# Substitutions in a minibinder designed against a ribosomal protein S18 acetyltransferase

A strand tryptophan, accompanied by a phenylalanine and a valine, marked the modelled binding site on the ribosomal-protein-S18p-alanine acetyltransferase from Bacillaceae. Binding was never measured; all structures and effects described here were computed.

Target sequence: MIEQEEKEEKYTFRFMTPEDIEDVVRVERDAFRVPWDPSVFMQELTLNQFAHYIVYEESGTIFGYCGMWVVMEEAQITNVGIHSSHRGQGHGERLMRYVLAFLRHLGVVKVSLEVRVSNEVAQRLYKKVGFLKGGIRKNYYADNQEDALVMWVELDDE

Starting binder, 64 residues: MKVDEERAFRVFDKMYEENREEILKILEEKPAFRTASDGEIDFLFLLIKVGDEIVVYWTPIHVL

A model of the two together, with the target as the first chain:
């Protein structure tokens, strides 16, 4: 049917490790004008009992990642990064669907996030993968008094 | 850029004072997640009630 070895291994998901941090920071620097220090990722990977980080690779090259905190049966999405070379190709959706499946496997029943009301691109992605609008937290972001949109999804058998 | 505990707690204190009653109500049942920002750095906070005390965990976040 397809060229099995080359096609099946092109895109992969796996847990982030400390050895990945240099490559992740490359994506971080592409995605954000003010990237975090590598030490933040190291702290999340080695010292933070709640944190889970997944990397998204093309033929062994990291181009995306998603971070989350899991407590009991609830999770909060903390980070979603996609390198500009891979945006607009449906990879955000694939990454988020993988993450939600992973969280379901862990027994998580509710996944939440809070996003600026002005961030319509992220909101469309989250809606596409099943997140629902919950409520508005007025003046939630201290810098400009922007409202936060709470989005959530309940995880079930389907 | 550098993210440290002092910066995180300045953001936390403002968020907490503005949302105190809601947070305390949730903490009677379960841990609470909260996000807040100083305009340059966004933070995730996890609050857990342990006895009469509230333990706060924090990390910077990147919101797309």
């Amino acid at each position: 049917m397809i060229e099995q070895e080359e096609k099946e291994e092109k895109y992969t998901f796996r847990f982030m490790t400390p050895e990945d941090i240099e490559d992740v920071v490359r994506v971080e620097r592409d995605a954000f004008r003010v990237p975090w220090d590598p030490s933040v990722f190291m702290q999340e990977l080695t010292l933070n009992q709640f944190a889970h980080y997944i990397v998204y690779e093309e033929s062994g090259t990291i181009f995306g990642y998603c971070g989350m905190w899991v407590v009991m049966e609830e999770a909060q999405i903390t980070n979603v990064g996609i390198h500009s070379s891979h945006r607009g190709q449906g990879h955000g959706e694939r990454l988020m669907r993988y993450v939600l499946a992973f969280l379901r496997h862990l027994g998580v029943v509710k996944v939440s996030l809070e996003v600026r009301v002005s961030n319509e691109v992220a909101q469309r992605l989250y809606k596409k993968v099943g997140f629902l609008k919950g409520g508005i937290r007025k003046n939630y972001y201290a810098d400009n008094q922007e409202d936060a949109l709470v989005m959530w999804v309940e995880l079930d058998d389907e | 850029m550098k993210v440290d505990e002092e910066r995180a707690f300045r953001v936390f204190d403002k968020m907490y004072e503005e949302n105190r009653e809601e947070i305390l109500k949730i903490l009677e049942e379960k841990p609470a997640f909260r996000t807040a920002s100083d305009g340059e750095i966004d933070f995730l906070f996890l609050l857990i009630k342990v006895g009469d005390e509230i333990v706060v965990y924090w990390t910077p976040i990147h919101v797309l």

In the starting model, binder strand residues F33, L44, L46, Y57 and T59 surrounded target W69, and the binder's C-terminal loop ran past target F32, W36 and T78 to V80. Each variant was compared with its parent, the best design up to that point.

## L46I and I61S

L46I with I61S appeared highly detrimental to predicted binding. In the parent, L46 on binder strand 2 lay against target F50, W69 and V71, while I61 in the C-terminal loop rested on target T78. Isoleucine branches closer to the backbone than leucine, and serine removes most of a hydrophobic side chain. Either could have spoiled the fit, but the variant could not be placed reliably on the target. The starting design remained the parent.

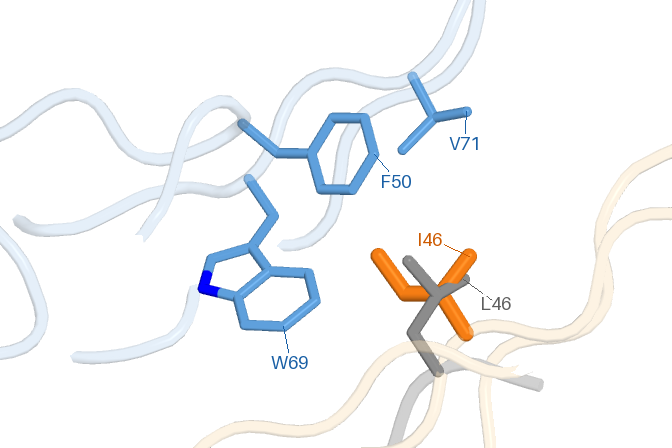
L46I beside target F50, W69 and V71, with the old side chain gray, the new one orange and target residues blue. These views use one predicted model apiece and draw its polar contacts as dashes; the text goes by what most predictions agree on, which may be fewer bonds.

## L46A and I61H

Computed against the parent, L46A with I61H was negative for binding. Alanine presumably could not fill the space leucine had occupied among target F50, W69 and V71, and histidine brought a polar ring to the position next to target T78. The binding geometry was too uncertain to define new contacts, and neither substitution was kept.

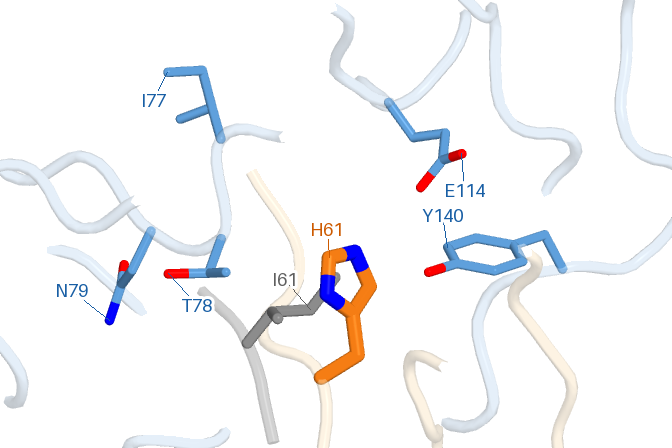
I61H with target I77, T78, N79, E114 and Y140.

## K14Y and Y57E

What K14Y and Y57E did to predicted binding was leave it about as it was. Y14 on binder helix 1 touched target A142, as the lysine had. On strand 3, E57 kept the tyrosine's contact with target W69 but lost that with F50, while binder M15 and N19 gained contact with target Y140. Either the aromatic ring at 57 was dispensable or the gains offset its loss. The parent was retained.

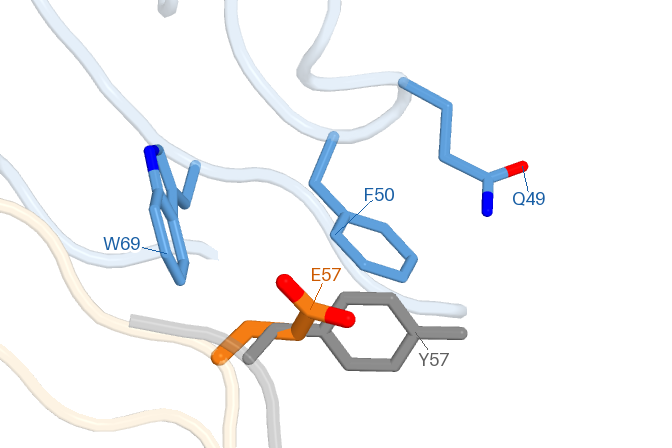
Y57E with target Q49, F50 and W69.

## V3S and L64Y

V3S with L64Y probably made little difference to binding, according to the prediction. Neither valine nor serine at position 3 engaged the target consistently. At the C-terminus, tyrosine lay against target V80 as leucine had, and its backbone hydrogen bond went to target Y126 instead of N119. The chain end seemed able to accommodate a ring here without benefit, and the pair was not adopted.

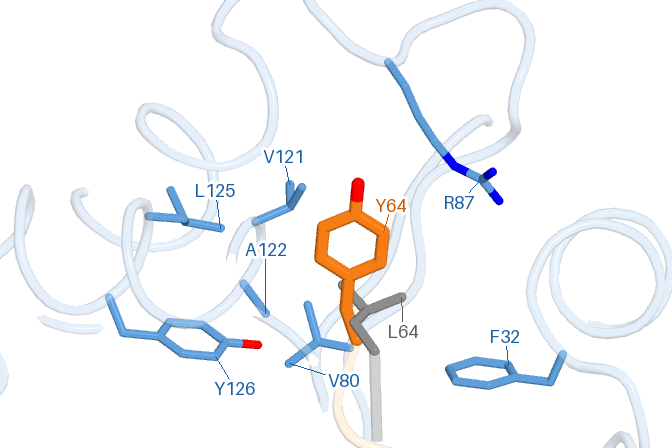
L64Y with target F32, V80, R87, A122 and Y126.

## L46P and I48A

With L46P and I48A present, the binder's hold on the target was predicted to loosen greatly. Both parent side chains had covered target F50 from strand 2, with L46 also reaching W69 and V71. Proline lacks the amide hydrogen used in strand pairing and alanine offers little surface, so both the strand and its hydrophobic face may have suffered. No dependable arrangement of the complex emerged, and the variant was discarded.

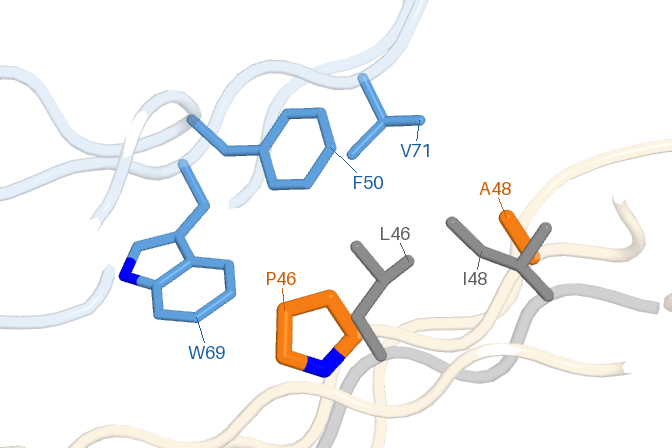
L46P and I48A with target F50, W69 and V71.

## T59L and H62R

T59L with H62R appeared inconsequential for predicted binding. On strand 3, L59 gave up the threonine's hydrogen bond to target E44, still touched E44 and W69, and added W36 and T78. H62 had hydrogen bonded to target E28, paired backbones with T78 and contacted F32, W36 and N79. Of these, R62 kept only F32, turning instead to target V34 and bonding to its backbone. Binder P60 gained a backbone hydrogen bond to target W36. Gains and losses may have cancelled, and the parent stayed.

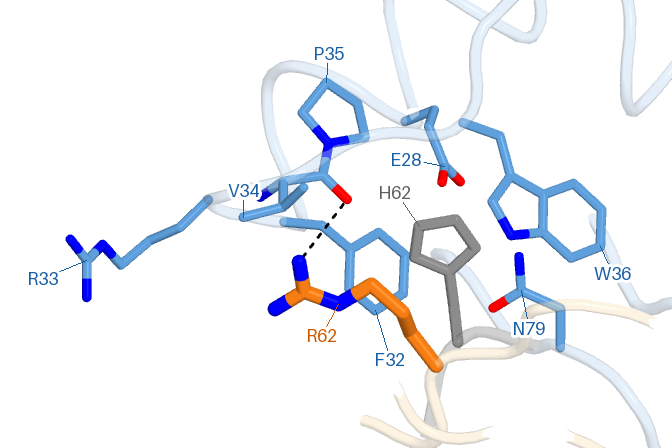
H62R with target E28, F32, V34, W36 and N79.

## L46I and L64P

L46I with L64P was computed to be negative for binding relative to the parent. The β-branched residue again replaced the leucine facing target F50, W69 and V71, while proline altered a terminus that had touched target V80 and made a backbone hydrogen bond to N119. The variant's placement was uncertain, and it was dropped. Both variants carrying L46I had lost ground, which cast suspicion on it without isolating it.

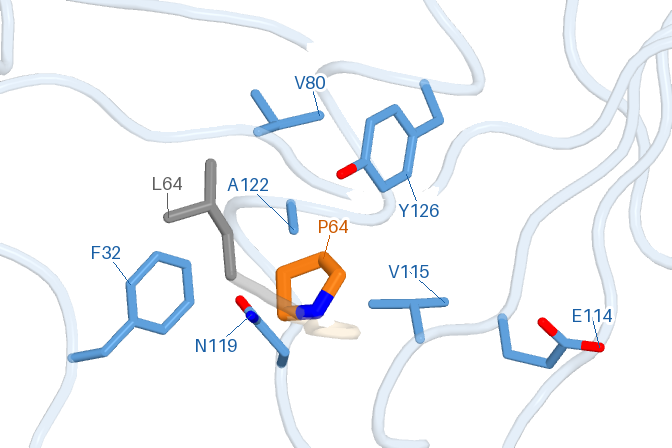
L64P with target F32, V80, N119 and Y126.

## W58V and V63I

What W58V and V63I did to predicted binding was strengthen it. Position 58 on strand 3 only grazed target W69, whether as tryptophan or valine. In the C-terminal loop, V63 had been marginally in touch with the target, whereas I63 settled against target I77 and V80. Binder L64 exchanged its packing on V80 for a backbone hydrogen bond to that residue and reached target R87, while the I61–T78 and H62–N79 contacts (binder residue first) faded. The extra methylene at 63 plausibly seated the tail better, although W58V may also have contributed. This variant became the parent.

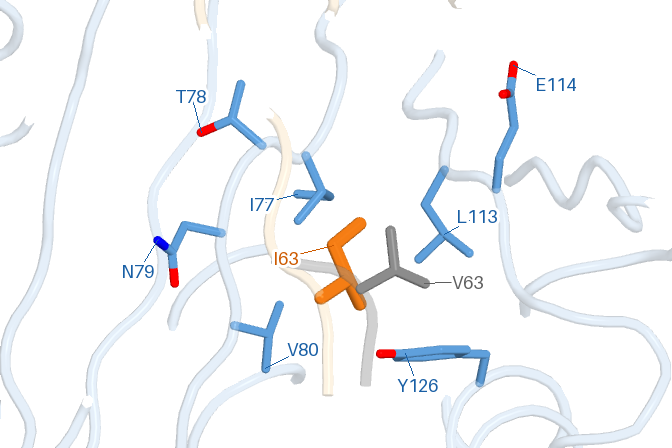
V63I with target I77, V80, L113 and Y126.

## Y57W and T59W

Y57W with T59W probably impaired binding severely, the prediction indicated. Y57 had lain on target F50 and W69, and T59 had fitted among target E44, W69 and T78, hydrogen bonding to E44. Two indoles on one face of strand 3 may have crowded the target's own tryptophan, though no trustworthy bound structure was obtained to show this. The parent was unchanged.

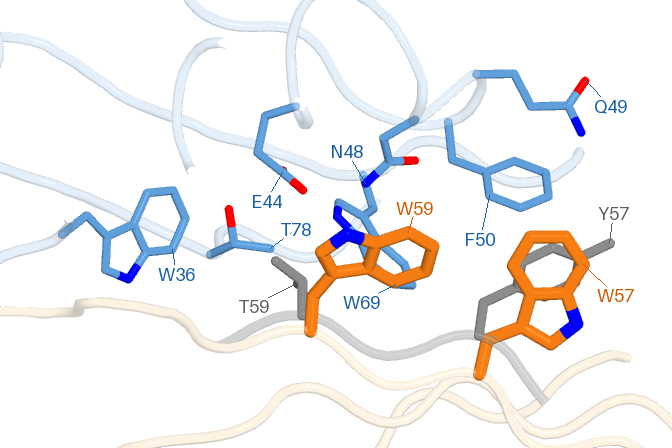
Y57W and T59W with target W36, E44, F50, W69 and T78.

## A36G and H62N

With A36G and H62N in place, the binder's hold was predicted to tighten. A36 on strand 1 had only brushed target Y140, whereas G36 made a backbone hydrogen bond to it, perhaps because losing the methyl allowed a closer approach. N62 preserved the histidine's hydrogen bonds to target E28 and the V34 backbone, its packing on F32 and W36, and its backbone pairing with T78 and V80. It lost the P35 contact and the hydrogen bond to W36, so a compact amide seemed sufficient here. Binder M1 and V3 also gained contact with target V34 and V40, respectively. Both substitutions were carried forward.

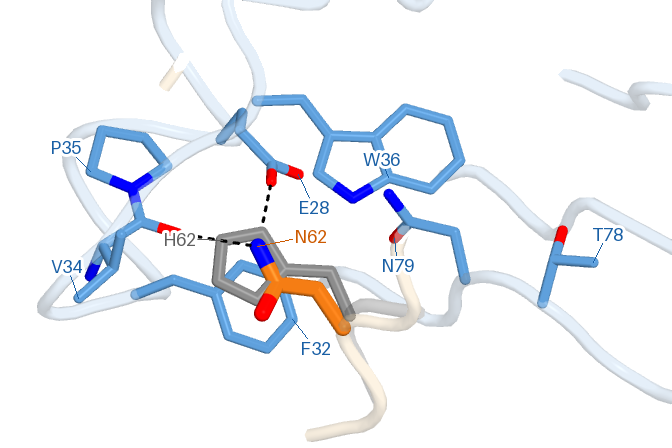
H62N with target E28, F32, V34, W36 and T78.

## F33W and S37K

F33W with S37K appeared strongly detrimental to predicted binding. On strand 1, W33 kept the phenylalanine's contacts with target W69, V71 and Q76 and hydrogen bonded to E74. S37 had touched target Y140; K37 bonded to its backbone and extended to Y141 and A142. Binder E40 also formed a salt bridge with target R33. These added contacts did not explain the decline, and the variant was rejected.

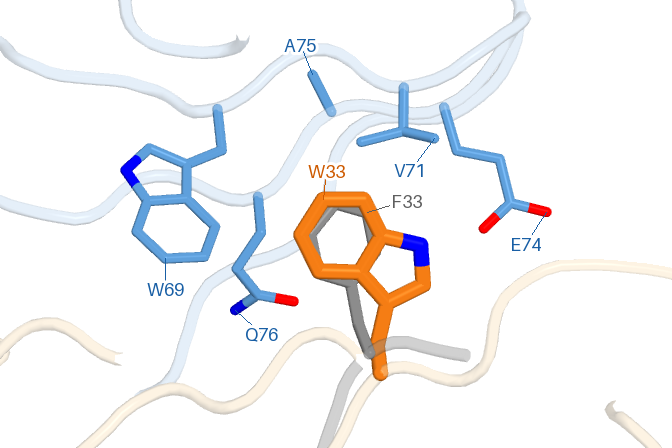
F33W with target W69, V71, E74, A75 and Q76.

## I61L and N62Q

In the computed comparison with the parent, I61L with N62Q was markedly negative for binding. L61 pressed on target T78, which I61 had only skimmed, and Q62 reproduced the asparagine's interactions while adding target N79. However, binder V3, T59 and L64 lost contact with target V40, T78 and I82, respectively. The altered side chains may have shifted the tail at its neighbours' expense. Neither was kept.

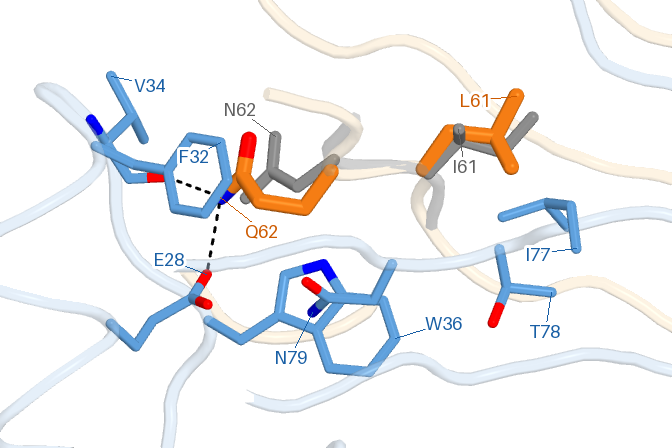
I61L and N62Q with target E28, F32, W36, T78 and N79.

## F43M and L64F

What F43M and L64F did to predicted binding was weaken it. F43 on strand 2 had made glancing contact with target Y140, and methionine made no lasting contact. F64 kept the backbone bonds to target V80 and Y126, but its side chain lay on V80 and L125 rather than on F32, I82 and R87. Binder V3 also left target V40. Since tyrosine had been tolerated at 64 in the starting design, any preference for leucine may have depended on the reseated tail. The parent was retained.

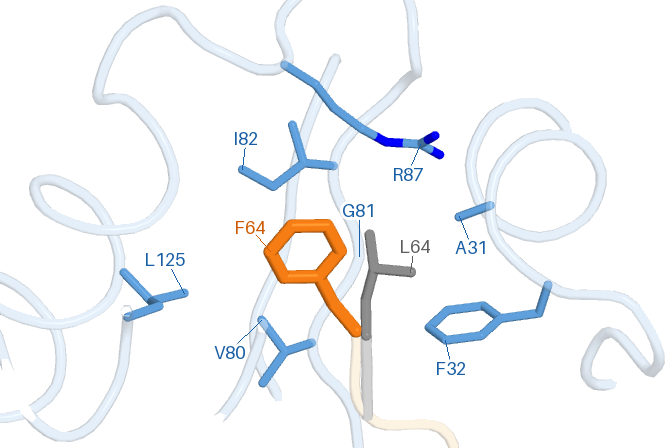
L64F with target F32, V80, I82, R87 and L125.

## V3I and V55K

V3I with V55K probably improved binding, by the prediction. V3 in the N-terminal loop had rested on target V40, whereas I3 only grazed V40 and Q43. Position 55 on strand 3 had no persistent target contact as valine or lysine. Binder I41 gained contact with target V34, but the contacts offered little explanation for the improvement. The variant became the new parent.

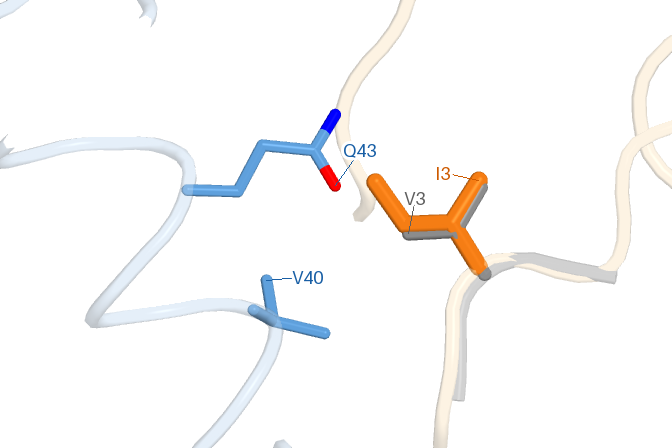
V3I with target V40 and Q43.

## L46F and I63L

With L46F and I63L present, the binder's hold was expected to loosen sharply. F46 met the same target residues as leucine, F50, W69 and V71, so any penalty there probably concerned shape. L63 kept target I77 and V80 but traded Y126 for N79. Binder L64 moved from target F32 toward V80 and N119, and binder K2 and P31 lost target D37 and V71, respectively. The pair was discarded.

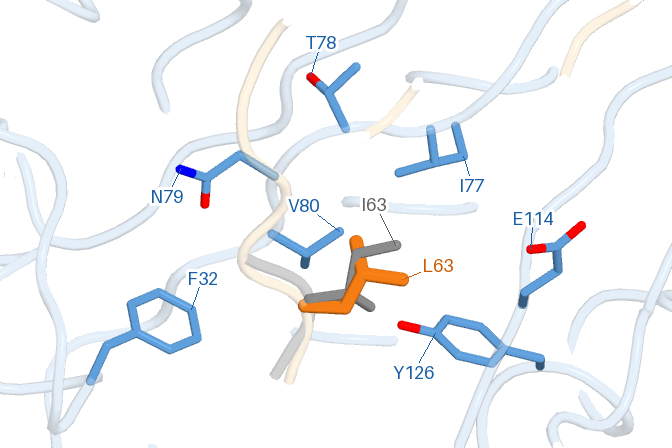
I63L with target I77, N79, V80 and Y126.

## V58L and I61F

V58L with I61F appeared very detrimental to predicted binding. L58, like valine, scarcely reached target W69. F61 lay against target T78 and Y140, where isoleucine had made only light contact with W36 and T78. Meanwhile, binder G36 lost its hydrogen bond to Y140, and binder T59 its packing on target E44 and T78. The ring may have displaced these interactions, and the parent was kept.

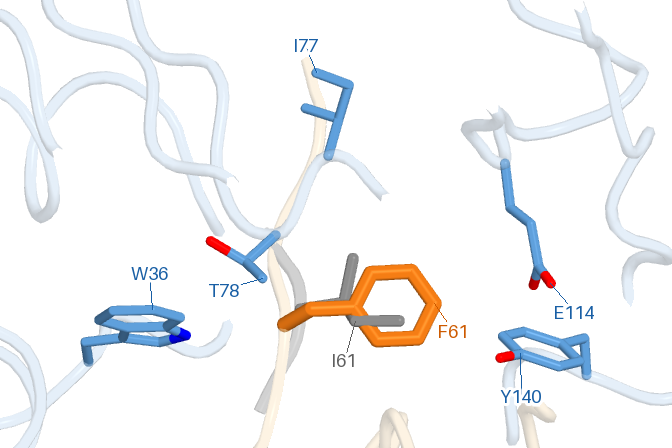
I61F with target W36, I77, T78, E114 and Y140.

## Final design and preferences of the site

The best design carried V3I, A36G, V55K, W58V, H62N and V63I. It was predicted to bind far better than the starting design, with a confidently modelled interface.

Final sequence: MKIDEERAFRVFDKMYEENREEILKILEEKPAFRTGSDGEIDFLFLLIKVGDEIKVYVTPINIL

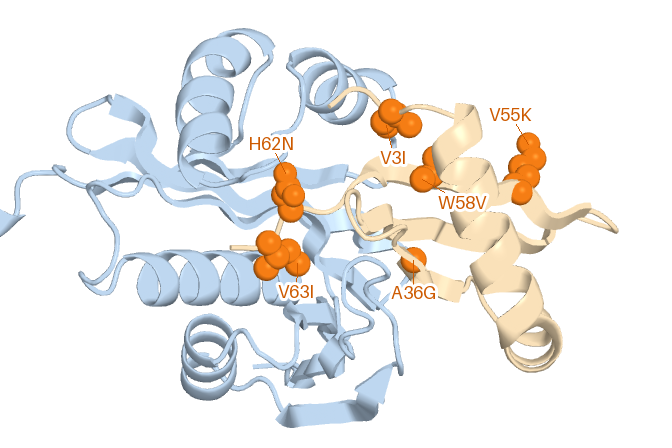
The final complex, with the target pale blue, the binder pale orange and side chains that differ from the start as orange spheres.

Because substitutions came in pairs, preferences at single positions remained inferences. The predictions favored a hydrophobic binder face over target F50, W69 and V71, formed by F33, L44, L46, I48 and Y57. Leucine suited 46, where every variant with a replacement fared worse, while 57 tolerated glutamate in one pairing.

They also favored a tail pairing its backbone with target T78 and V80. This carried a compact polar N62 directed at target E28, I63 against target I77, V80 and Y126, and L64 among target F32, I82 and R87. Isoleucine was preferred at 61 despite its light contact, and small residues at 35 to 37 suited the surface by target E114 and Y140.

The predictions argued against proline at 46 or 64, tryptophans at both 57 and 59, and enlarging residues merely to add contacts, which repeatedly accompanied weaker computed binding.